Biochemist: The target is a MogA/MoaB family molybdenum cofactor biosynthesis protein from Halobacteriales: MGHDHDEDANDSEVGHDHREHTHDDHHAHDAEGVEIGVLTVSTSRTLDDDPAGDSIAAACEAAGHEIAERRLVADEMDAIEDAVASLLDDGVDVVLTTGGTGLTPDDVTVDAIEPLFDRPIPGFGELFRWLSYEEVGPMAMASRATAGIVDDRLVFCLPGSENAARTGAERLVAPAVGHLLGLVRR

The starting design is a 69-residue minibinder: QLELDLRRLREARARFHEIMRESRVTGDPRAVREAFRAYLEALRAFRESLRRSGGDPSDDAVDRHLDAA

Structure prediction before any mutation:
Amino acid sequence: MGHDHDEDANDSEVGHDHREHTHDDHHAHDAEGVEIGVLTVSTSRTLDDDPAGDSIAAACEAAGHEIAERRLVADEMDAIEDAVASLLDDGVDVVLTTGGTGLTPDDVTVDAIEPLFDRPIPGFGELFRWLSYEEVGPMAMASRATAGIVDDRLVFCLPGSENAARTGAERLVAPAVGHLLGLVRR
Amino acid sequence: QLELDLRRLREARARFHEIMRESRVTGDPRAVREAFRAYLEALRAFRESLRRSGGDPSDDAVDRHLDAA
Repeated sequence: MGHDHDEDANDSEVGHDHREHTHDDHHAHDAEGVEIGVLTVSTSRTLDDDPAGDSIAAACEAAGHEIAERRLVADEMDAIEDAVASLLDDGVDVVLTTGGTGLTPDDVTVDAIEPLFDRPIPGFGELFRWLSYEEVGPMAMASRATAGIVDDRLVFCLPGSENAARTGAERLVAPAVGHLLGLVRR
Repeated sequence: QLELDLRRLREARARFHEIMRESRVTGDPRAVREAFRAYLEALRAFRESLRRSGGDPSDDAVDRHLDAA
């Protein structure tokens, strides 16, 4: 009988199939989280003084995800691109960035990262701005927060304020990212 | 093999950054993704070479090799 659960929870290695789940969803209660790399984009902060990155990490850990690595780079295109490449090569499932999503000339994160997407996830930005509108009204338009798929991984770009980063991580990314990855990796 | 993989990594990174700068004006999205994939592949190869040679494969160590030129 090697076929009951031959999927074998080999989620860690050969993927995530296992259609032998019974009629119920109790396997959906598996506590496995995803591995997240956090990238703070800031010219003024350091990893020791990074409240937005701390809030992202706390929100994701509270939801059962693991923060595999945190990095901080200046608001420069090449530095952002190199940091994303390094995090992805380290094998994180998800990259979460904070900072550089506004409208000033120094806000270059979205410009550095969006071209790397195989497919964008426009619903993320839509929901983020919906939540932001509840707090700041029309100024929600000033945020270019975005998300997309790179190979079989996800990248989310959040604003740099502590409150905005917390909101995006807590209310959108942390509760949804495990399921979204499952869809991407099918 | 380590030195060859580092040279290939430097070339792939430089090419990717050049493609990204060009894409902001009249970029080809396919070219961007291809250059990024090549960069990731070269990074993986160099990191594997570091592990085989007993070196430190961490992100900080890789950055130091890239900046040492």

Where does it sit?

Structural biologist: On a mostly helical, strongly acidic surface. The target's D78, E81, D82, D89, D90 and D118 surround a nonpolar patch made of A85, L88, P115 and L116. Binder helices 1 and 2 cover this area, while helix 3 lies near target R71. All structures and effects here come from comparing computed predictions of the interface, with nothing measured. Each variant is judged against the template, meaning the best design so far.

Biochemist: What does F16->H/L40->R/L43->K/D63->L do to the starting binder?

Structural biologist: The modelled interaction gets much weaker. On helix 2, R40 and K43 form salt bridges with target D89, but give up the leucines' contacts with target A85. H16 loses touch with target L116, and L63 cannot keep the bridge to target R71. Lost nonpolar packing may outweigh the new charge pairs, though no single change can be blamed.

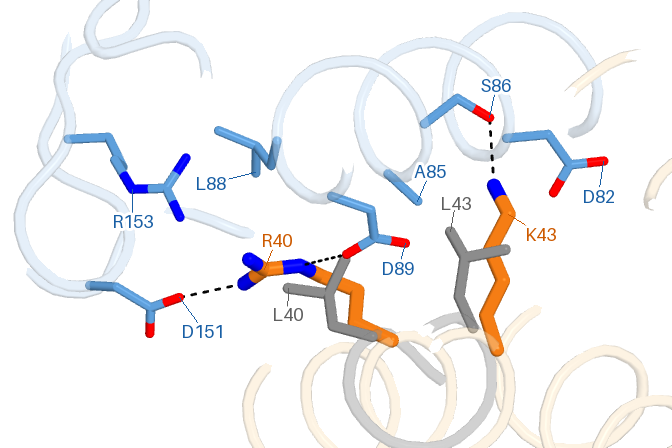
L40->R/L43->K near target A85, L88 and D89, with old side chains in gray, new ones in orange and target residues in blue. Only one of the repeated predictions is pictured each time, with dashes for its possible hydrogen bonds; the description keeps to bonds found in a majority of the models.

Biochemist: And D67->R, on helix 3?

Structural biologist: The modelled interaction stays about the same. Neither side chain makes a lasting contact with the target, which probably explains why reversing the charge matters so little. The change is not kept.

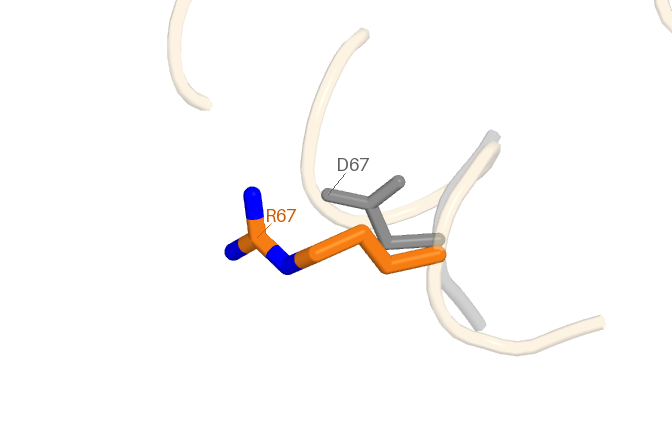
D67->R, with no target residue near enough to be drawn.

Biochemist: What about R33->Y?

Structural biologist: That makes the modelled interaction much weaker. From helix 2, R33 lies against target D118 and forms a salt bridge with it, whereas tyrosine only grazes it. Contacts gained elsewhere do not compensate, so this charge pair appears important.

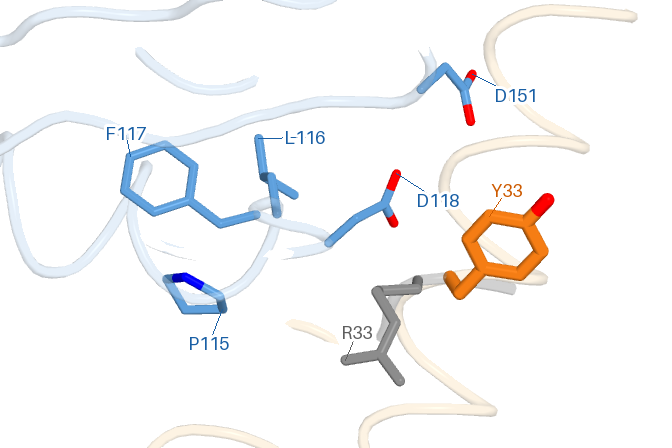
R33->Y beside target L116, F117 and D118.

Biochemist: How does R13->N/R24->P/R33->Y/R47->V fare?

Structural biologist: The modelled interaction is far weaker, and the binder cannot be placed reliably. In the template, R13, R33 and R47 pair with target D82, D118 and D89/D90 respectively, and R24 touches target M77. Removing those charges probably hurts, and proline may disturb helix 1, but there are no dependable new contacts to examine.

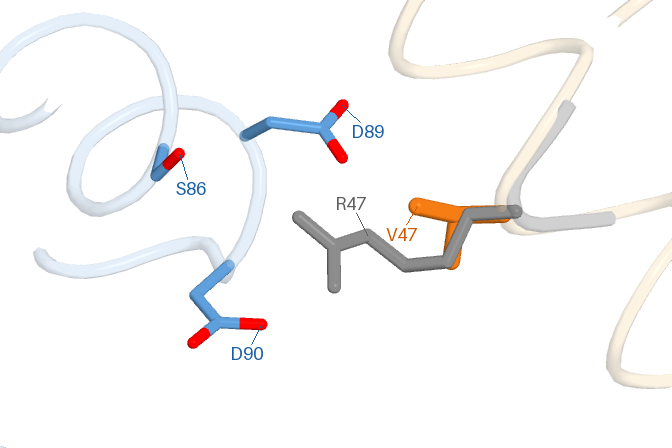
R47->V near target S86, D89 and D90, with the variant overlaid on the template's pose.

Biochemist: What happens with L40->A/R44->S?

Structural biologist: A large weakening of the modelled interaction. L40 rests on target A85, which the shorter alanine no longer reaches. Binder position 44 only skims target D89 as either arginine or serine. I suspect the lost bulk at 40, although the two changes are not separated.

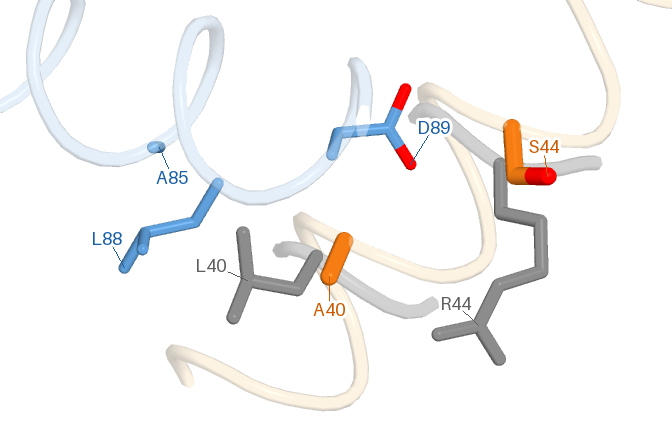
L40->A/R44->S facing target A85, L88 and D89.

Biochemist: And R24->F/R33->G?

Structural biologist: The modelled interaction becomes much weaker, with no trustworthy placement of the binder. Phenylalanine replaces the arginine lying on target M77, while glycine removes the side chain that pairs with target D118 and may loosen helix 2. That fits a need for R33, without clearing the other change.

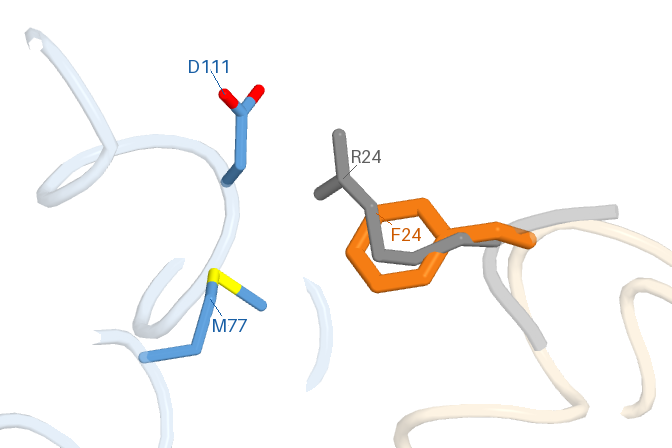
R24->F beside target M77 and D111.

Biochemist: What comes of R13->F/R33->M?

Structural biologist: Again the modelled interaction is far weaker, and the binder's position is uncertain. The template's arginines form salt bridges with target D82 and D118. Both replacements are sizeable but uncharged, suggesting that bulk cannot stand in for charge at one or both sites.

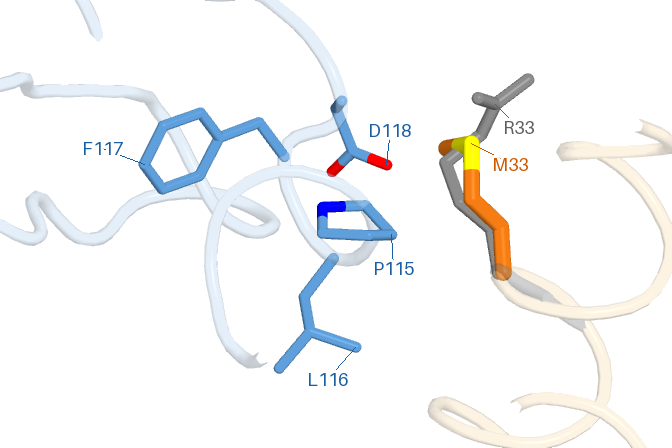
R33->M near target P115, L116 and D118, with the variant superimposed on the template's pose.

Biochemist: What does D59->H do?

Structural biologist: The modelled interaction gets stronger. On helix 3, D59 pairs with target R71 but also sits close to the target's negative E69 and D90. Histidine gives up that bridge, rests against target S86 and D89, and hydrogen-bonds to D90 and the S86 backbone. Trading repulsion for hydrogen bonds plausibly explains the gain. This variant becomes the template.

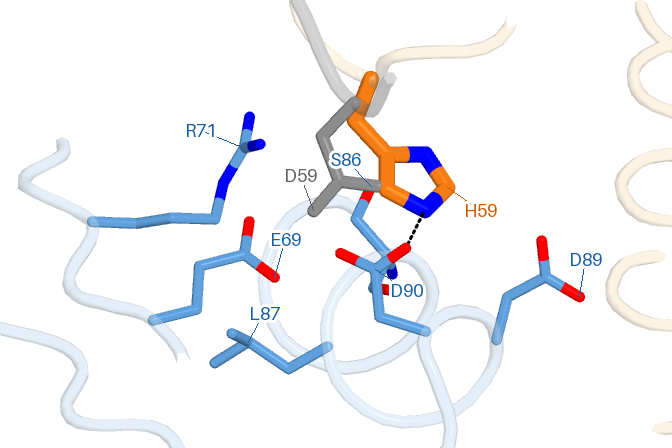
D59->H among target E69, R71, S86, D89 and D90.

Biochemist: How about R13->M/Y39->L?

Structural biologist: It leaves the modelled interaction much weaker. M13 still touches target D82, and L39 still touches target A85. However, D82 loses both its salt bridge from R13 and its hydrogen bond from Y39. Covering a carboxylate while removing its polar partners is probably costly.

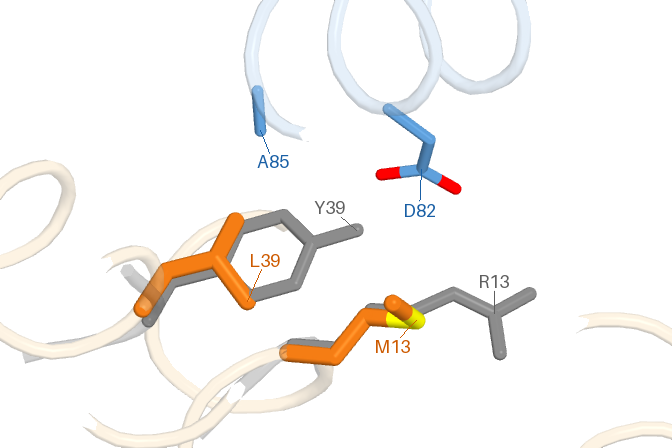
R13->M/Y39->L next to target D82 and A85.

Biochemist: And F36->M/Y39->F?

Structural biologist: Here the modelled interaction gets weaker. On helix 2, F36 spans target A85, L88 and L116, while methionine reaches only L88. F39 stays against target A85 but lacks the hydroxyl that bonds to target D82. Either loss could account for the result.

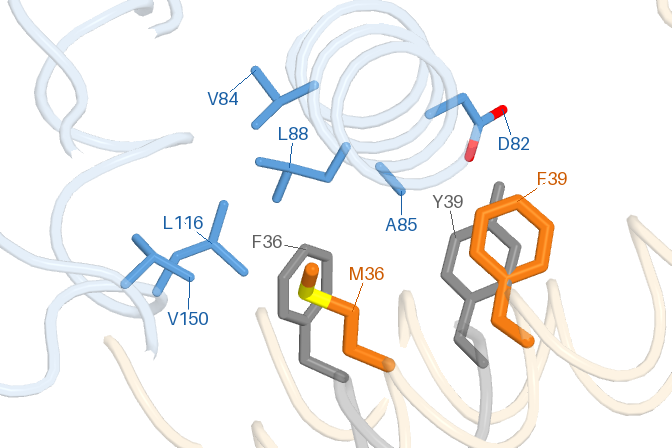
F36->M/Y39->F with target D82, A85, L88 and L116.

Biochemist: What is the effect of I19->T/M20->H/L40->I/D63->M?

Structural biologist: A stronger modelled interaction, so all four enter the template. On helix 1, H20 keeps methionine's contacts with target E81, A112 and P115, loses L116, and adds hydrogen bonds to E81 and the A112 backbone. I40 reaches target L88 as well as A85. M63 trades a salt bridge with target R71 for contact with target D82, and position 19 has no stable contact either way. The new hydrogen bonds and broader packing may both help, but the credit cannot be divided.

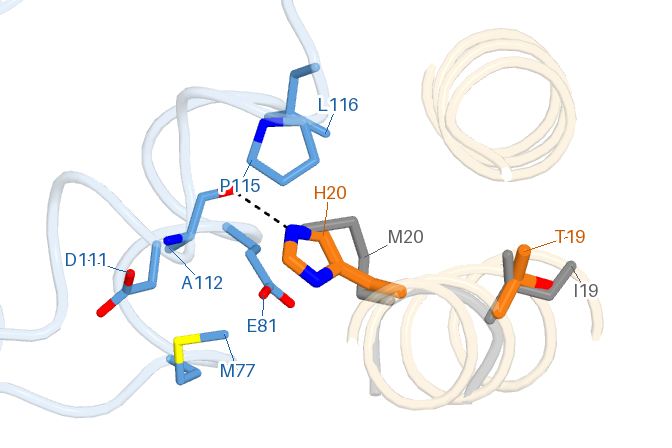
I19->T/M20->H near target E81, A112, P115 and L116.

Biochemist: What about R13->F alone?

Structural biologist: The modelled interaction is essentially unchanged, and the template keeps R13. Phenylalanine loses the salt bridge and hardly meets target D82, while binder H17 gains hydrogen bonds to target D78 and E81. The bridge seems dispensable here. That points toward positions 33 and 39 in the earlier paired changes, although those variants have different templates.

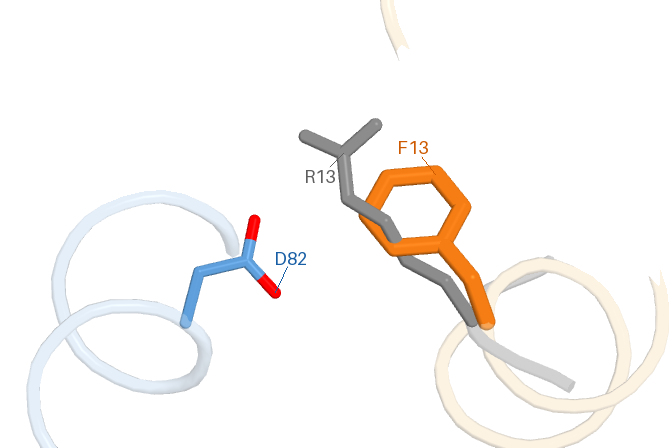
R13->F beside target D82.

Biochemist: And F36->W?

Structural biologist: There is little difference in the modelled interaction. Tryptophan retains target A85 and L116 and picks up V84, but both it and binder I40 lose contact with target L88. The patch apparently accepts a larger aromatic ring without rewarding it, so F36 stays.

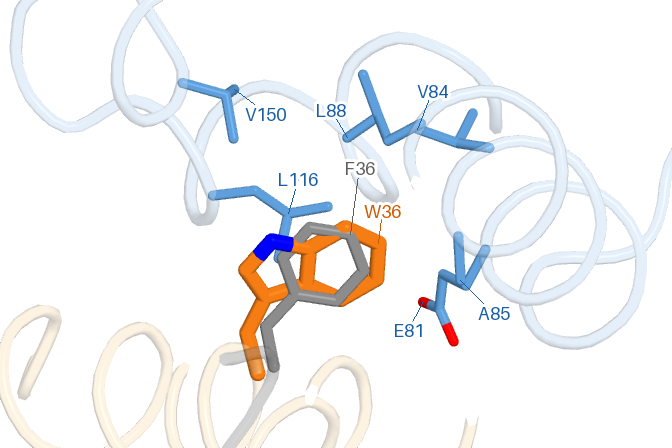
F36->W against target V84, A85, L88 and L116.

Biochemist: How does H20->M/P29->K/R47->K/H59->D compare?

Structural biologist: The modelled interaction weakens. M20 lacks histidine's hydrogen bonds to target E81 and A112. H59 in this template lies against target R71, D82, A83 and S86, and aspartate regains the R71 bridge but returns negative charge near target E69 and D90. K47 keeps the bridges to target D89 and D90 while losing the bond to the S86 backbone. K29 adds hydrogen bonds to the backbone of target E114 and F117, apparently too little to offset the rest.

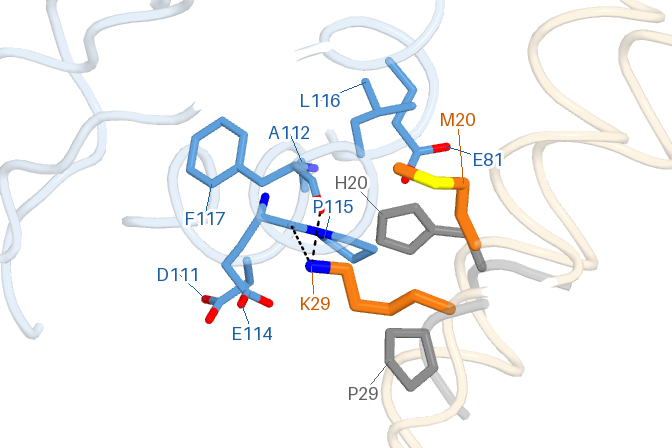
H20->M/P29->K near target E81, A112, E114, P115 and F117.

Biochemist: What happens with L43->F?

Structural biologist: The modelled interaction gets much weaker. Leucine fits against target A85 and D89, whereas the ring meets S86 and D89 and leaves A85. Binder H59 also loses contact with target D82. This spot on helix 2 may be too tight for a rigid aromatic side chain.

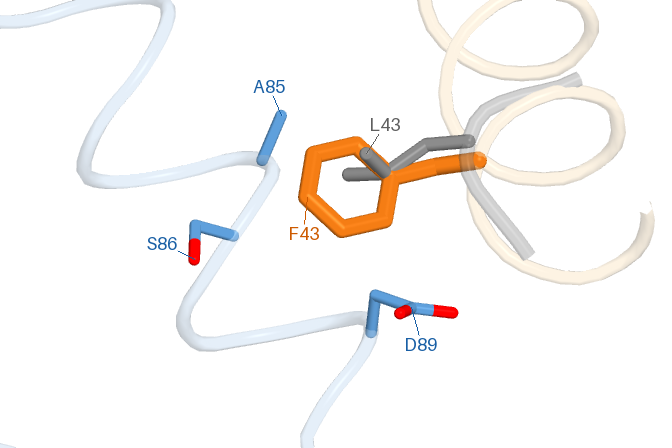
L43->F facing target A85, S86 and D89.

Biochemist: And H17->K/P29->L?

Structural biologist: That pair strengthens the modelled interaction and joins the template. H17 touches target D78 and hydrogen-bonds to D82, while lysine forms salt bridges with D78, E81 and D82 and bonds to the D78 backbone. L29 settles onto target P115, which proline only brushes. Binder H20 loses its hydrogen bond to target E81, and R24 slips from target M77. Better charge matching and added nonpolar contact could each outweigh those losses.

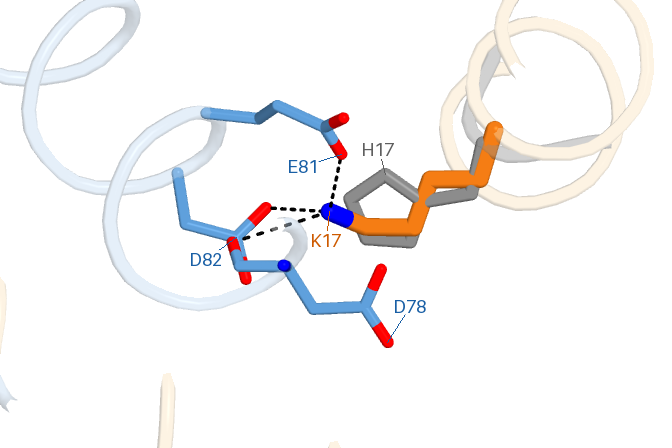
H17->K among target D78, E81 and D82.

Biochemist: What does R24->M/L29->I/R33->M/R44->L do?

Structural biologist: The modelled interaction is much weaker, and no reliable binding arrangement emerges. In the template, R33 and R44 pair with target D118 and D89, L29 covers target P115, and R24 scarcely reaches target M77. Losing those salt bridges is a likely cause, in line with every other variant that replaces R33, though the changes are not isolated.

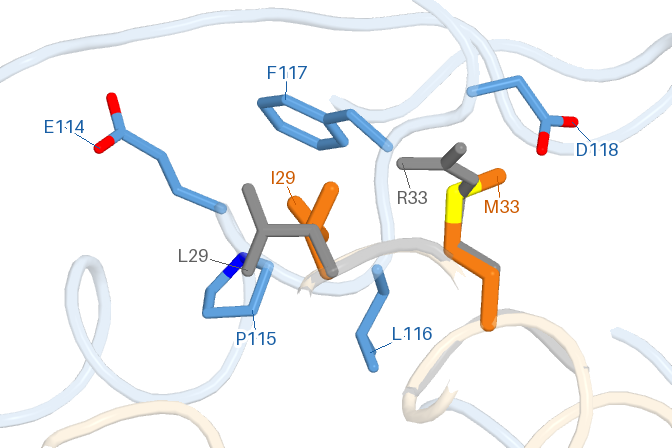
L29->I/R33->M near target P115, F117 and D118, with the variant overlaid on the template's pose.

Biochemist: Which design comes out best overall?

Structural biologist: The one carrying H17->K/I19->T/M20->H/P29->L/L40->I/D59->H/D63->M, whose modelled interaction is much stronger than the starting design's. Its predicted interface is confident, and its sequence is: QLELDLRRLREARARFKETHRESRVTGDLRAVREAFRAYIEALRAFRESLRRSGGDPSHDAVMRHLDAA

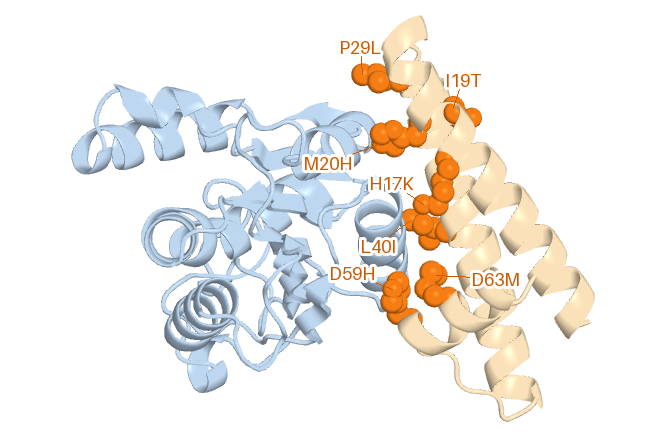
The whole final complex, with the target pale blue, the binder pale orange and side chains that differ from the start as orange spheres.

Biochemist: So what does this target want from a binder?

Structural biologist: The predictions favor a closely fitted nonpolar center surrounded by positive charges and hydrogen-bonding groups. In the center, the binder does best with an aromatic ring at 36 over target A85 and L116, and branched aliphatic side chains such as I40 and L43 around A85. L29 extends that surface to target P115.

Around it, R33 facing target D118 has the clearest support. K17 matches the target's D78, E81 and D82 cluster, and R47 matches its D89 and D90. H20 and Y39 supply hydrogen bonds to the target's A112 backbone and D82. The evidence for these last four, and for 29 and 40, comes only from combined changes. At binder position 59, histidine is favored over aspartate on its own.

The predictions argue against replacing R33, placing an acid near target E69 and D90, or putting phenylalanine at 43. Less directly, they disfavor shrinking 40, putting charges at 40 and 43, or removing the hydroxyl at 39. Binder positions 13 and 67 appear more forgiving.